Q: The target is pyrimidine/purine nucleoside phosphorylase: MSTTNNESPVAHNSYFDGTVQSLALATDKGKATVGVMKPGKYTFGTAAPEEMIVVAGELNVKLPGEDWAVYYAHQPFSIAANQSFDVSCDNDVAYICYYG
The starting binder is a nanobody: QVQLQESGGGLVQAGGSLRLSCAASGRTFSIRYEGWYRQAPGKEREFVATIYRSGGDLYADSVKGRFTISRDNAKNTVYLQMNSLKPEDTAVYYCAAADIDDDHGALVEDGYDYWGQGTQVTVSS

Co-folded model of the target and the binder:
């Protein structure tokens, strides 16, 4: 069950039975979310172009048309709108995602 | 707070077409994306297509090029145009909607907050 609290001053999202969760914020670069992933494999969809930056941990990422690659803390990757991409991690990962 | 009602299912010959409709009522202005899922007998419910309120769409690989999702905002209705239907498309089709503030969950069931009751599509060979 996804959860969201649009009445909270900080919107919260939860997916994959709670193993991926994010909090929304406004930044000088536009809308962003800060998220945490527990170890696992996940497939994410995109509505808009995104830049995702690993904040803590190591994230395996398979972008459309590419092979799996590892992204470490402070390393960004970008995804076009209307795509899906796969990620996996063996340990907790924190990330920030910018939209737009 | 959002109610979804599917219609347009039925029996159709292989190679034929159907258009499913999903009418939304209630607090519809908060919806961020809508989607279609389907469940064949003995199988898990699977993603078919999603349309974002921002205008983009996503499709399962098995339906790309054959199915088209669209929205009529004036009618609060989402459509699934299904062409070149195959017997393996036989399933109950469910409409779903989300008021989630994060767009990442459109391909997983728990990324959706509201579900319709489903409409049966049967494709005969």
């Amino acid at each position: 069950m996804s959860t969201t609290n649009n009445e909270s001053p900080v919107a919260h999202n939860s997916y994959f039975d709670g193993t991926v969760q994010s909090l929304a914020l406004a930044t000088d670069k536009g809308k962003a979310t800060v998220g945490v992933m527990k170890p696992g494999k996940y497939t994410f969809g995109t509505a808009a172009p995104e830049e995702m930056i690993v904040v803590a941990g190591e994230l395996n990422v398979k972008l459309p048309g590419e092979d799996w690659a590892v992204y470490y803390a402070h390393q960004p990757f970008s995804i076009a709108a209307n795509q899906s991409f796969d990620v996996s991690c063996d340990n907790d990962v924190a990330y920030i995602c910018y939209y737009g | 707070q959002v109610q979804l009602q599917e219609s347009g299912g039925g029996l159709v010959q292989a190679g034929g077409s159907l258009r499913l409709s999903c009418a939304a009522s209630g607090r519809t202005f908060s919806i961020r994306y809508e989607g279609w899922y389907r469940q064949a007998p003995g199988k898990e419910r699977e993603f078919v297509a999603t349309i974002y309120r921002s205008g983009g769409d996503l499709y399962a690989d098995s339906v790309k090029g054959r199915f088209t999702i669209s929205r009529d905002n004036a009618k609060n209705t989402v459509y699934l145009q299904m062409n070149s239907l195959k017997p393996e498309d036989t399933a109950v089709y469910y409409c779903a909607a989300a008021d989630i503030d994060d767009d990442h969950g459109a391909l997983v069931e728990d990324g959706y907050d509201y579900w319709g009751q489903g409409t049966q599509v049967t494709v005969s060979s």

A: All the structures and binding effects discussed here are predicted by computation, not measured in a laboratory.

Q: Numbering each chain sequentially, does changing the binder's tyrosine 52 to glutamine compromise recognition of the target?

A: Yes, predicted recognition is compromised. The substitution replaces an aromatic ring in CDR2 with a flexible amide, but neither design can be placed reliably on the target, so contacts cannot explain the loss. The starting design remains the current lead.

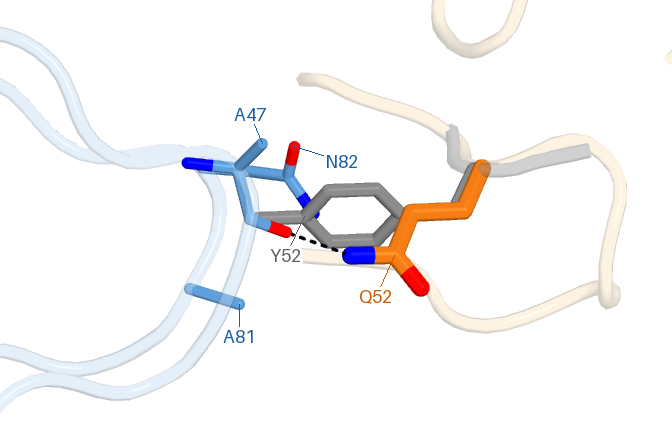
Tyrosine 52 to glutamine, with the old binder laid onto the new pose, the old side chain in gray, the new in orange, and target Ala47, Ala81 and Asn82 in blue. Throughout, dashed lines are the polar contacts of just the one model drawn; the discussion ignores those that don't recur across predictions.

Q: Characterise the binding outcome of aspartate 102 to tyrosine.

A: Impaired binding is predicted. A small acid in CDR3 becomes a large aromatic residue. This mutant also lacks a dependable pose, which leaves the cause open, and it is set aside.

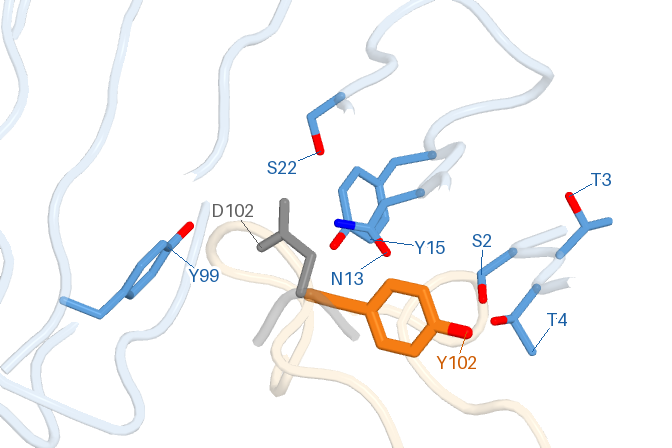
Aspartate 102 to tyrosine, with target Asn13, Tyr15 and Ser22.

Q: Does isoleucine 100 to threonine make the nanobody a weaker binder?

A: No, a stronger one, as modelled. With Ile100 the binder has no well-defined position on the target, whereas Thr100, in CDR3, hydrogen bonds to target Asn13. Threonine keeps the branched shape and brings a hydroxyl, which plausibly suits this polar neighbour better than a hydrocarbon does. This mutant becomes the current lead.

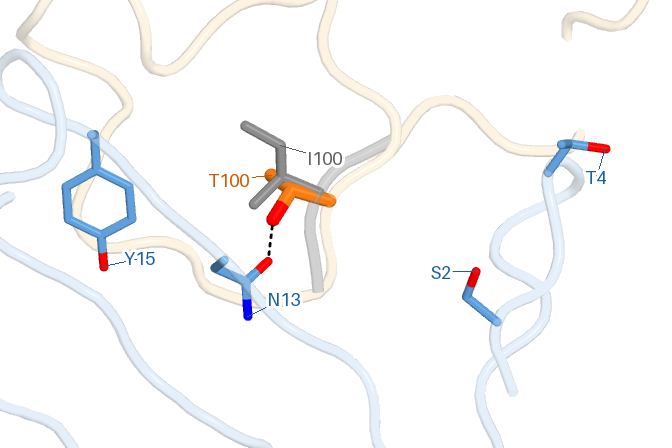
Isoleucine 100 to threonine, with target Ser2, Thr4, Asn13 and Tyr15.

Q: How would aspartate 103 to isoleucine change the binder's engagement with the target?

A: It weakens predicted engagement. Asp103 in CDR3 rests against target Ala47, and with isoleucine the pose becomes uncertain. A hydrophobic side chain might seem a natural partner for alanine, but that property alone is apparently not enough. The current lead stands.

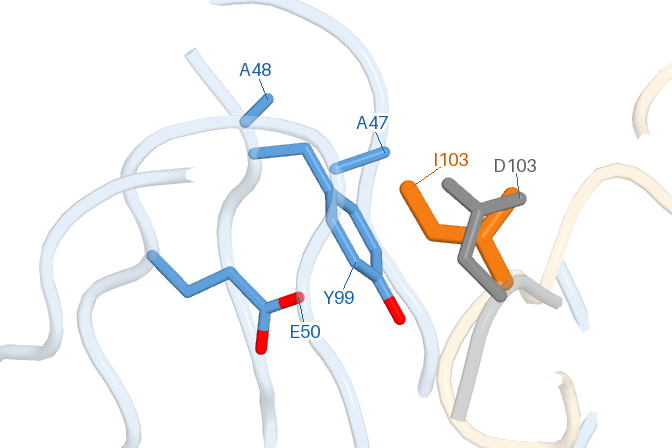
Aspartate 103 to isoleucine, with target Ala47, Glu50 and Tyr99.

Q: Does aspartate 102 to lysine compromise recognition?

A: Yes, recognition is expected to suffer. The binder's Asp102 lies against target Asn13 and Tyr15 and hydrogen bonds to Tyr15 and Ser22, while the mutant has no clear binding mode. Lysine is longer, opposite in charge and unable to accept hydrogen bonds with its side chain, so it probably cannot serve those partners. Aspartate stays.

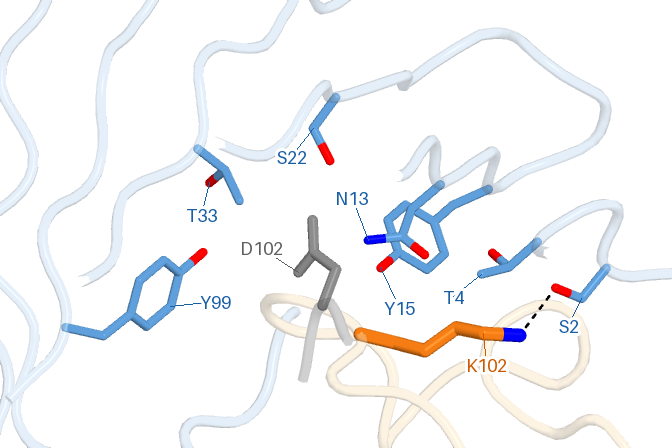
Aspartate 102 to lysine, with target Asn13, Tyr15, Ser22 and Thr33.

Q: What is the binding outcome of aspartate 102 to leucine?

A: Computed binding is impaired, and the substitution is dropped. Leucine roughly resembles aspartate in shape but cannot reproduce its hydrogen bonds to target Tyr15 and Ser22, and no reliable pose emerges. Together with the tyrosine and lysine results, this suggests that the site wants a compact hydrogen bond acceptor.

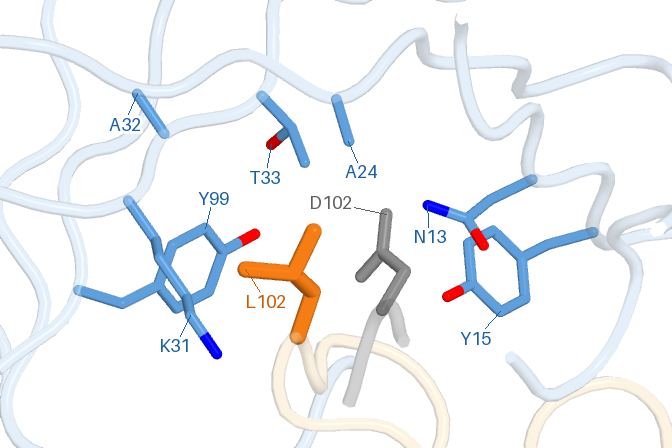
Aspartate 102 to leucine, with target Asn13, Tyr15, Lys31 and Thr33.

Q: Does tyrosine 52 to histidine make this a weaker binder?

A: Yes, weaker in the prediction. In the current lead, Tyr52 sits against target Thr46 and Ala47, while the histidine mutant cannot be placed with confidence. Histidine is also aromatic, but its smaller, more polar ring may cover that patch less well. Tyrosine is kept.

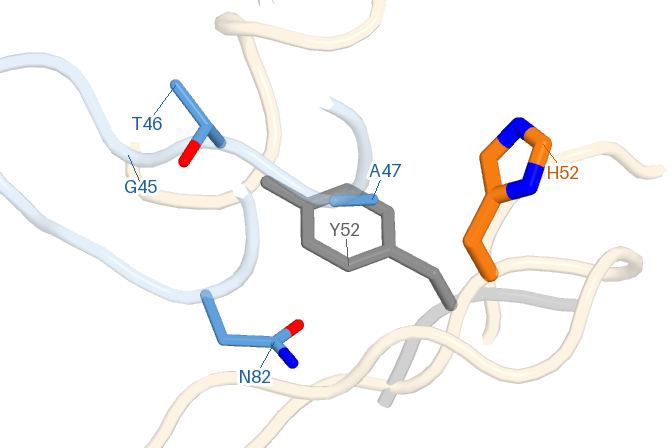
Tyrosine 52 to histidine, with target Gly45, Thr46, Ala47 and Asn82.

Q: How would aspartate 57 to lysine, together with aspartate 110 to asparagine, change engagement?

A: The pair weakens modelled engagement, and neither is carried forward. Asp57 in CDR2 only grazes target Asn82. Asp110 in CDR3 contacts target Tyr15 and Phe16 and hydrogen bonds to the backbone of Phe16 and Asp17, despite the nearby negative charge of Asp17. Asparagine would remove that repulsion but might accept those bonds less well. With an uncertain mutant pose and two substitutions, neither can be singled out.

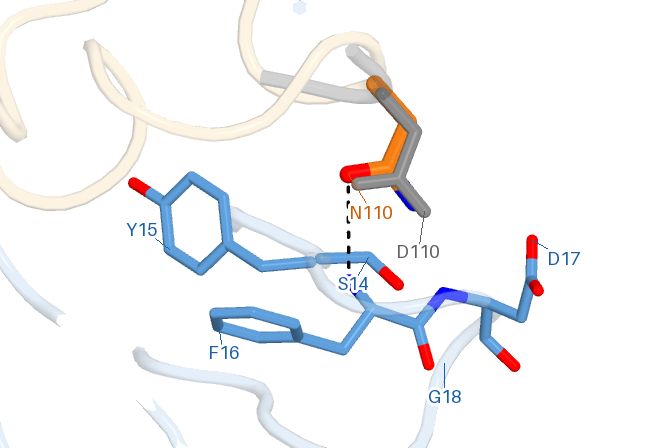
Aspartate 110 to asparagine, with target Tyr15, Phe16 and Asp17.

Q: Does glycine 56 to histidine compromise recognition of the target?

A: Yes, it is predicted to. Gly56 in CDR2 makes only glancing contact with target Asn82, and the mutant has no settled pose. There may be too little room for a ring, or the loop may need glycine's backbone freedom. The current lead is unchanged.

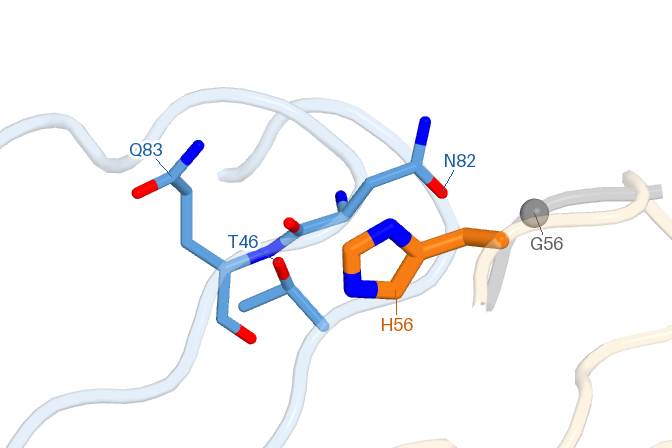
Glycine 56 to histidine, with target Thr46, Asn82 and Gln83.

Q: Characterise the binding outcome of tyrosine 52 to threonine.

A: Predicted binding is impaired, so Tyr52 stays. Its packing against target Thr46 and Ala47 gives way to an ill-defined complex. Glutamine, histidine and threonine all fall short, which suggests that this patch favors the broad surface of the tyrosine ring.

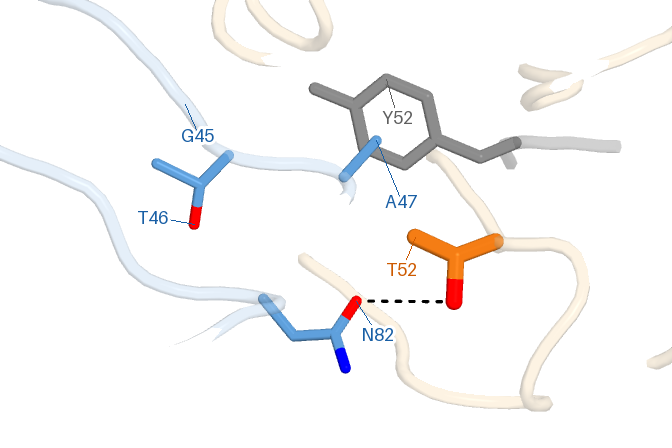
Tyrosine 52 to threonine, with target Gly45, Thr46 and Ala47.

Q: Does glycine 111 to methionine make the nanobody a weaker binder?

A: No, computed binding is about the same. Gly111 in CDR3 just brushes target Tyr15, and methionine packs against it. Elsewhere, the binder's His104 gains contact with target Tyr99, but its Asp110 stops packing against Tyr15. The gains and the loss may cancel, and the current lead keeps glycine.

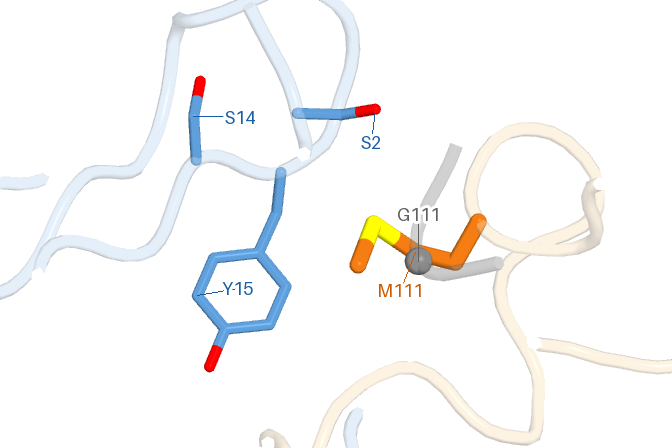
Glycine 111 to methionine, with target Ser2, Ser14 and Tyr15.

Q: How would serine 30 to tyrosine, combined with valine 108 to serine, change engagement?

A: They strengthen predicted engagement, and both join Thr100 in the current lead. Position 30 in CDR1 has no lasting contact with the target before or after, and position 108 in CDR3 lies against target Phe16 as either valine or serine. These contacts do not explain the gain, and neither substitution can be credited alone.

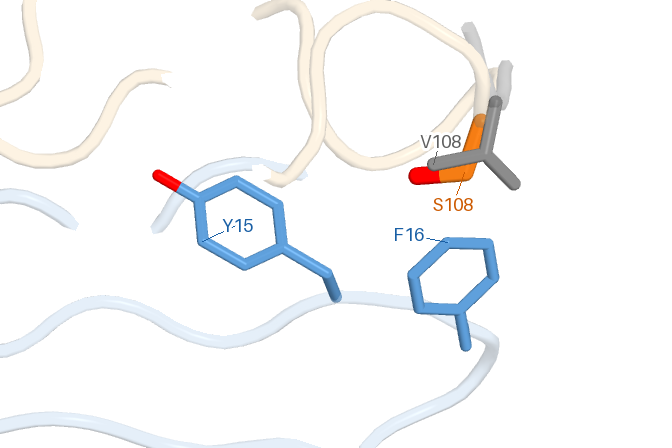
Valine 108 to serine, with target Tyr15 and Phe16.

Q: Do aspartate 103 to tyrosine and glycine 105 to glutamine together compromise recognition?

A: Yes, modelled recognition is severely compromised, and both are discarded. In the current lead, Asp103 meets target Ala47 and Gly105 lightly touches target Tyr15, but the mutant has no trustworthy pose. Enlarging two nearby CDR3 residues may keep the loop from fitting, though the share of each is unknown.

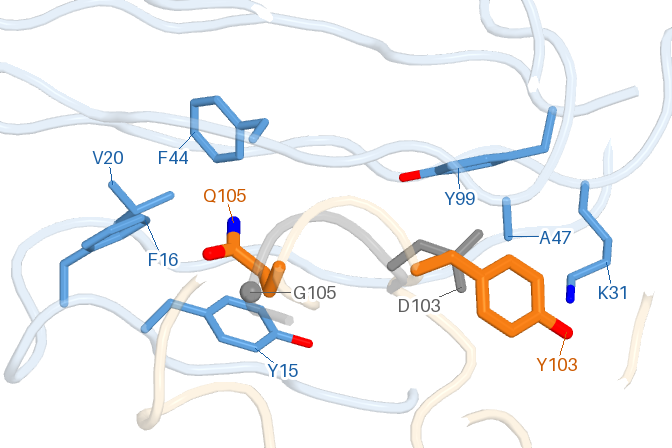
Aspartate 103 to tyrosine and glycine 105 to glutamine, with target Tyr15, Phe44, Ala47 and Tyr99.

Q: What is the binding outcome of aspartate 110 to tyrosine?

A: Greatly impaired binding is predicted. The backbone of the binder's Asp110 now hydrogen bonds with that of target Met1 and Ser2. The residue also packs against target Met1, Tyr15 and Phe16 and bonds to the backbone of Phe16 and Asp17. With tyrosine, no convincing pose remains. A small carboxylate is well suited to accepting bonds from a loop's backbone, which seems to outweigh repulsion from Asp17. Aspartate stays.

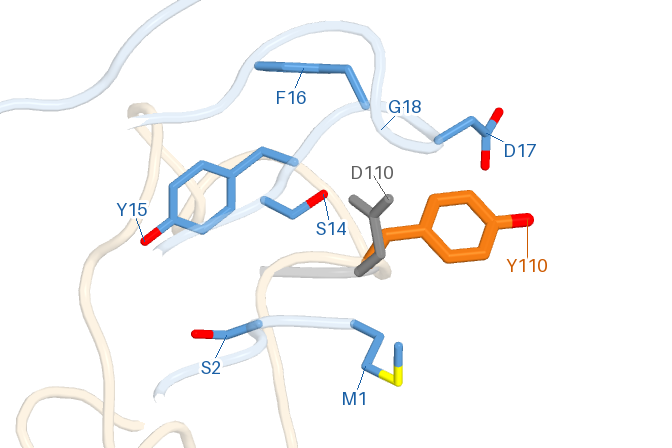
Aspartate 110 to tyrosine, with the mutant laid onto the earlier design's pose beside target Met1, Tyr15, Phe16 and Asp17.

Q: Does aspartate 103 to proline make this a weaker binder?

A: No, it is predicted to be a far stronger one, and it becomes the current lead. Asp103 packs only against target Ala47, whereas Pro103 also reaches Thr46 and Tyr99. Along CDR3, Asp101 gains a salt bridge with target Lys31, His104 packs against target Tyr99, and Ser108 hydrogen bonds to the backbone of target Phe16. The binder's Arg32 no longer sits close to the like-charged Lys31, although Asp101 gives up backbone hydrogen bonds to target Asn13 and Lys31. Since isoleucine does worse than aspartate here, the benefit probably comes from proline's compact ring and restricted backbone, more than from removing a charge.

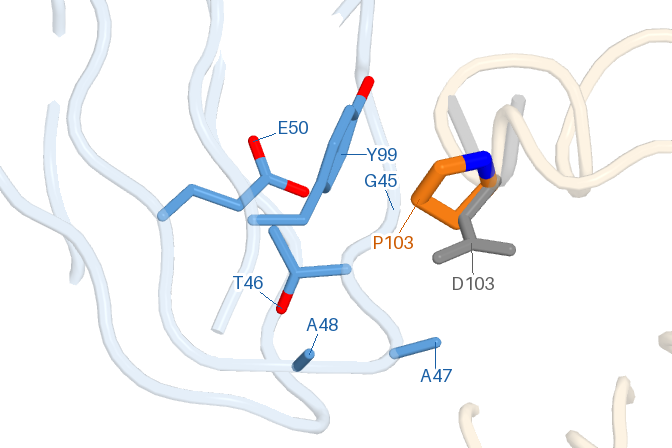
Aspartate 103 to proline, with target Thr46, Ala47 and Tyr99.

Q: How would glycine 105 to asparagine change engagement with the target?

A: It sharply weakens computed engagement, so glycine stays. Asn105 packs against target Tyr15, which Gly105 only skims, but the binder loses the salt bridge from Asp101 to target Lys31 and the contact of Asp102 with target Thr33. Making room for a side chain may pull the loop away from more valuable partners.

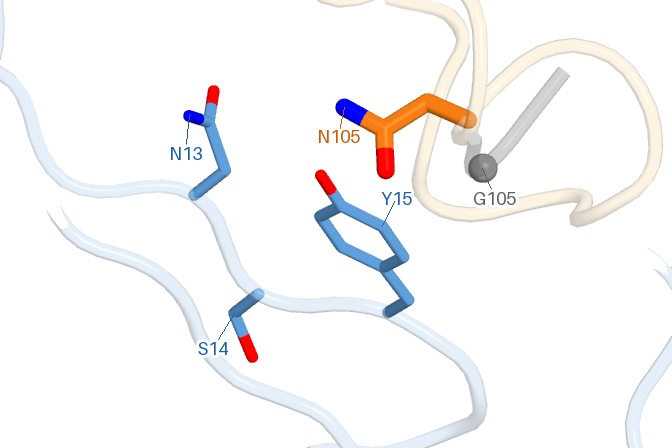
Glycine 105 to asparagine, with target Asn13, Ser14 and Tyr15.

Q: Does aspartate 99 to leucine compromise recognition?

A: Yes, predicted recognition is compromised, and the current lead stands. Asp99 in CDR3 has marginal contact with target Ser2 and Thr4, and leucine makes no consistent contact with the target. So small a difference hardly explains the result, though an effect on loop shape is possible.

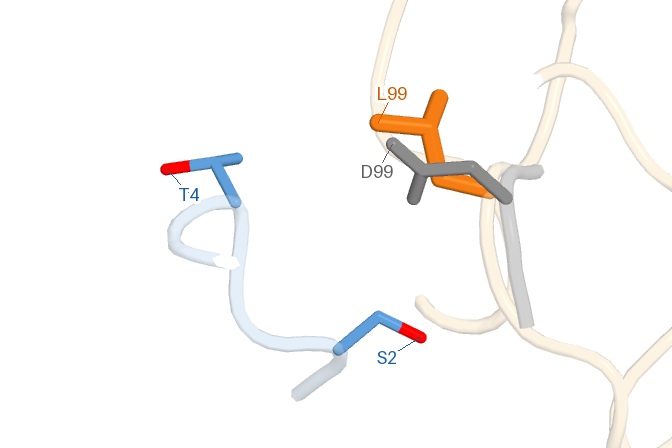
Aspartate 99 to leucine, with target Ser2 and Thr4.

Q: Which design ranks highest overall?

A: It combines serine 30 to tyrosine, isoleucine 100 to threonine, aspartate 103 to proline and valine 108 to serine: QVQLQESGGGLVQAGGSLRLSCAASGRTFYIRYEGWYRQAPGKEREFVATIYRSGGDLYADSVKGRFTISRDNAKNTVYLQMNSLKPEDTAVYYCAAADTDDPHGALSEDGYDYWGQGTQVTVSS

Its predicted binding is far better than that of the starting design, with moderate confidence in the modelled interface.

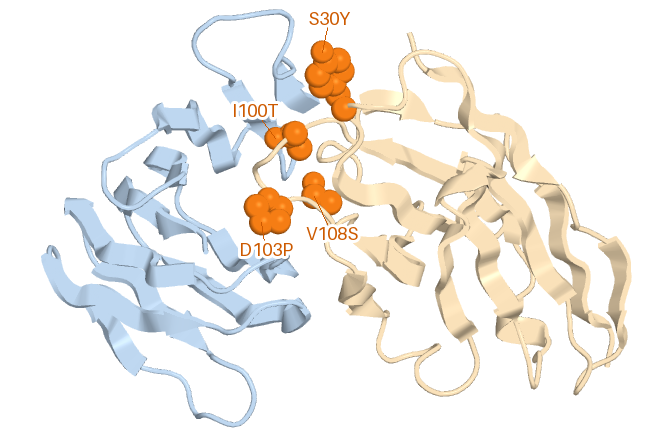
The whole final complex, with the target in pale blue, the binder in pale orange and the side chains that differ from the start as orange spheres.

Q: What does this target want from a binder?

A: The predictions favor an interface carried mainly by CDR3, with short polar side chains matched to specific partners. Thr100 bonds to target Asn13, Asp101 pairs with target Lys31, Asp102 bonds to target Tyr15 and Ser22, and Asp110 holds the target's loop backbone at Phe16 and Asp17. Among these, the preference is for a rigid proline at 103 and glycine at 105. In CDR2 it is for the broad ring of Tyr52 against target Thr46 and Ala47, and for Gly56, whose backbone bonds to target Asn82.

Other modelled contacts are not tested individually. The binder's His104 sits among target Tyr15, Phe44, Glu50, Cys97 and Tyr99, hydrogen bonding to Glu50 and, backbone to backbone, to Gly45. Its Ser54, Ser108 and Asp113 bond to the target backbone at Ala47, Phe16 and Ser2 respectively, and its Leu58 lies against target Asn82 and Gln83.

The predictions argue against smaller side chains at binder position 52, added bulk at 56 or 105, isoleucine at 103, and trading the aspartates at 99, 102 or 110 for larger residues. Extra packing against target Tyr15 brings no predicted gain in the mutants where it comes at the cost of contacts elsewhere in the loop.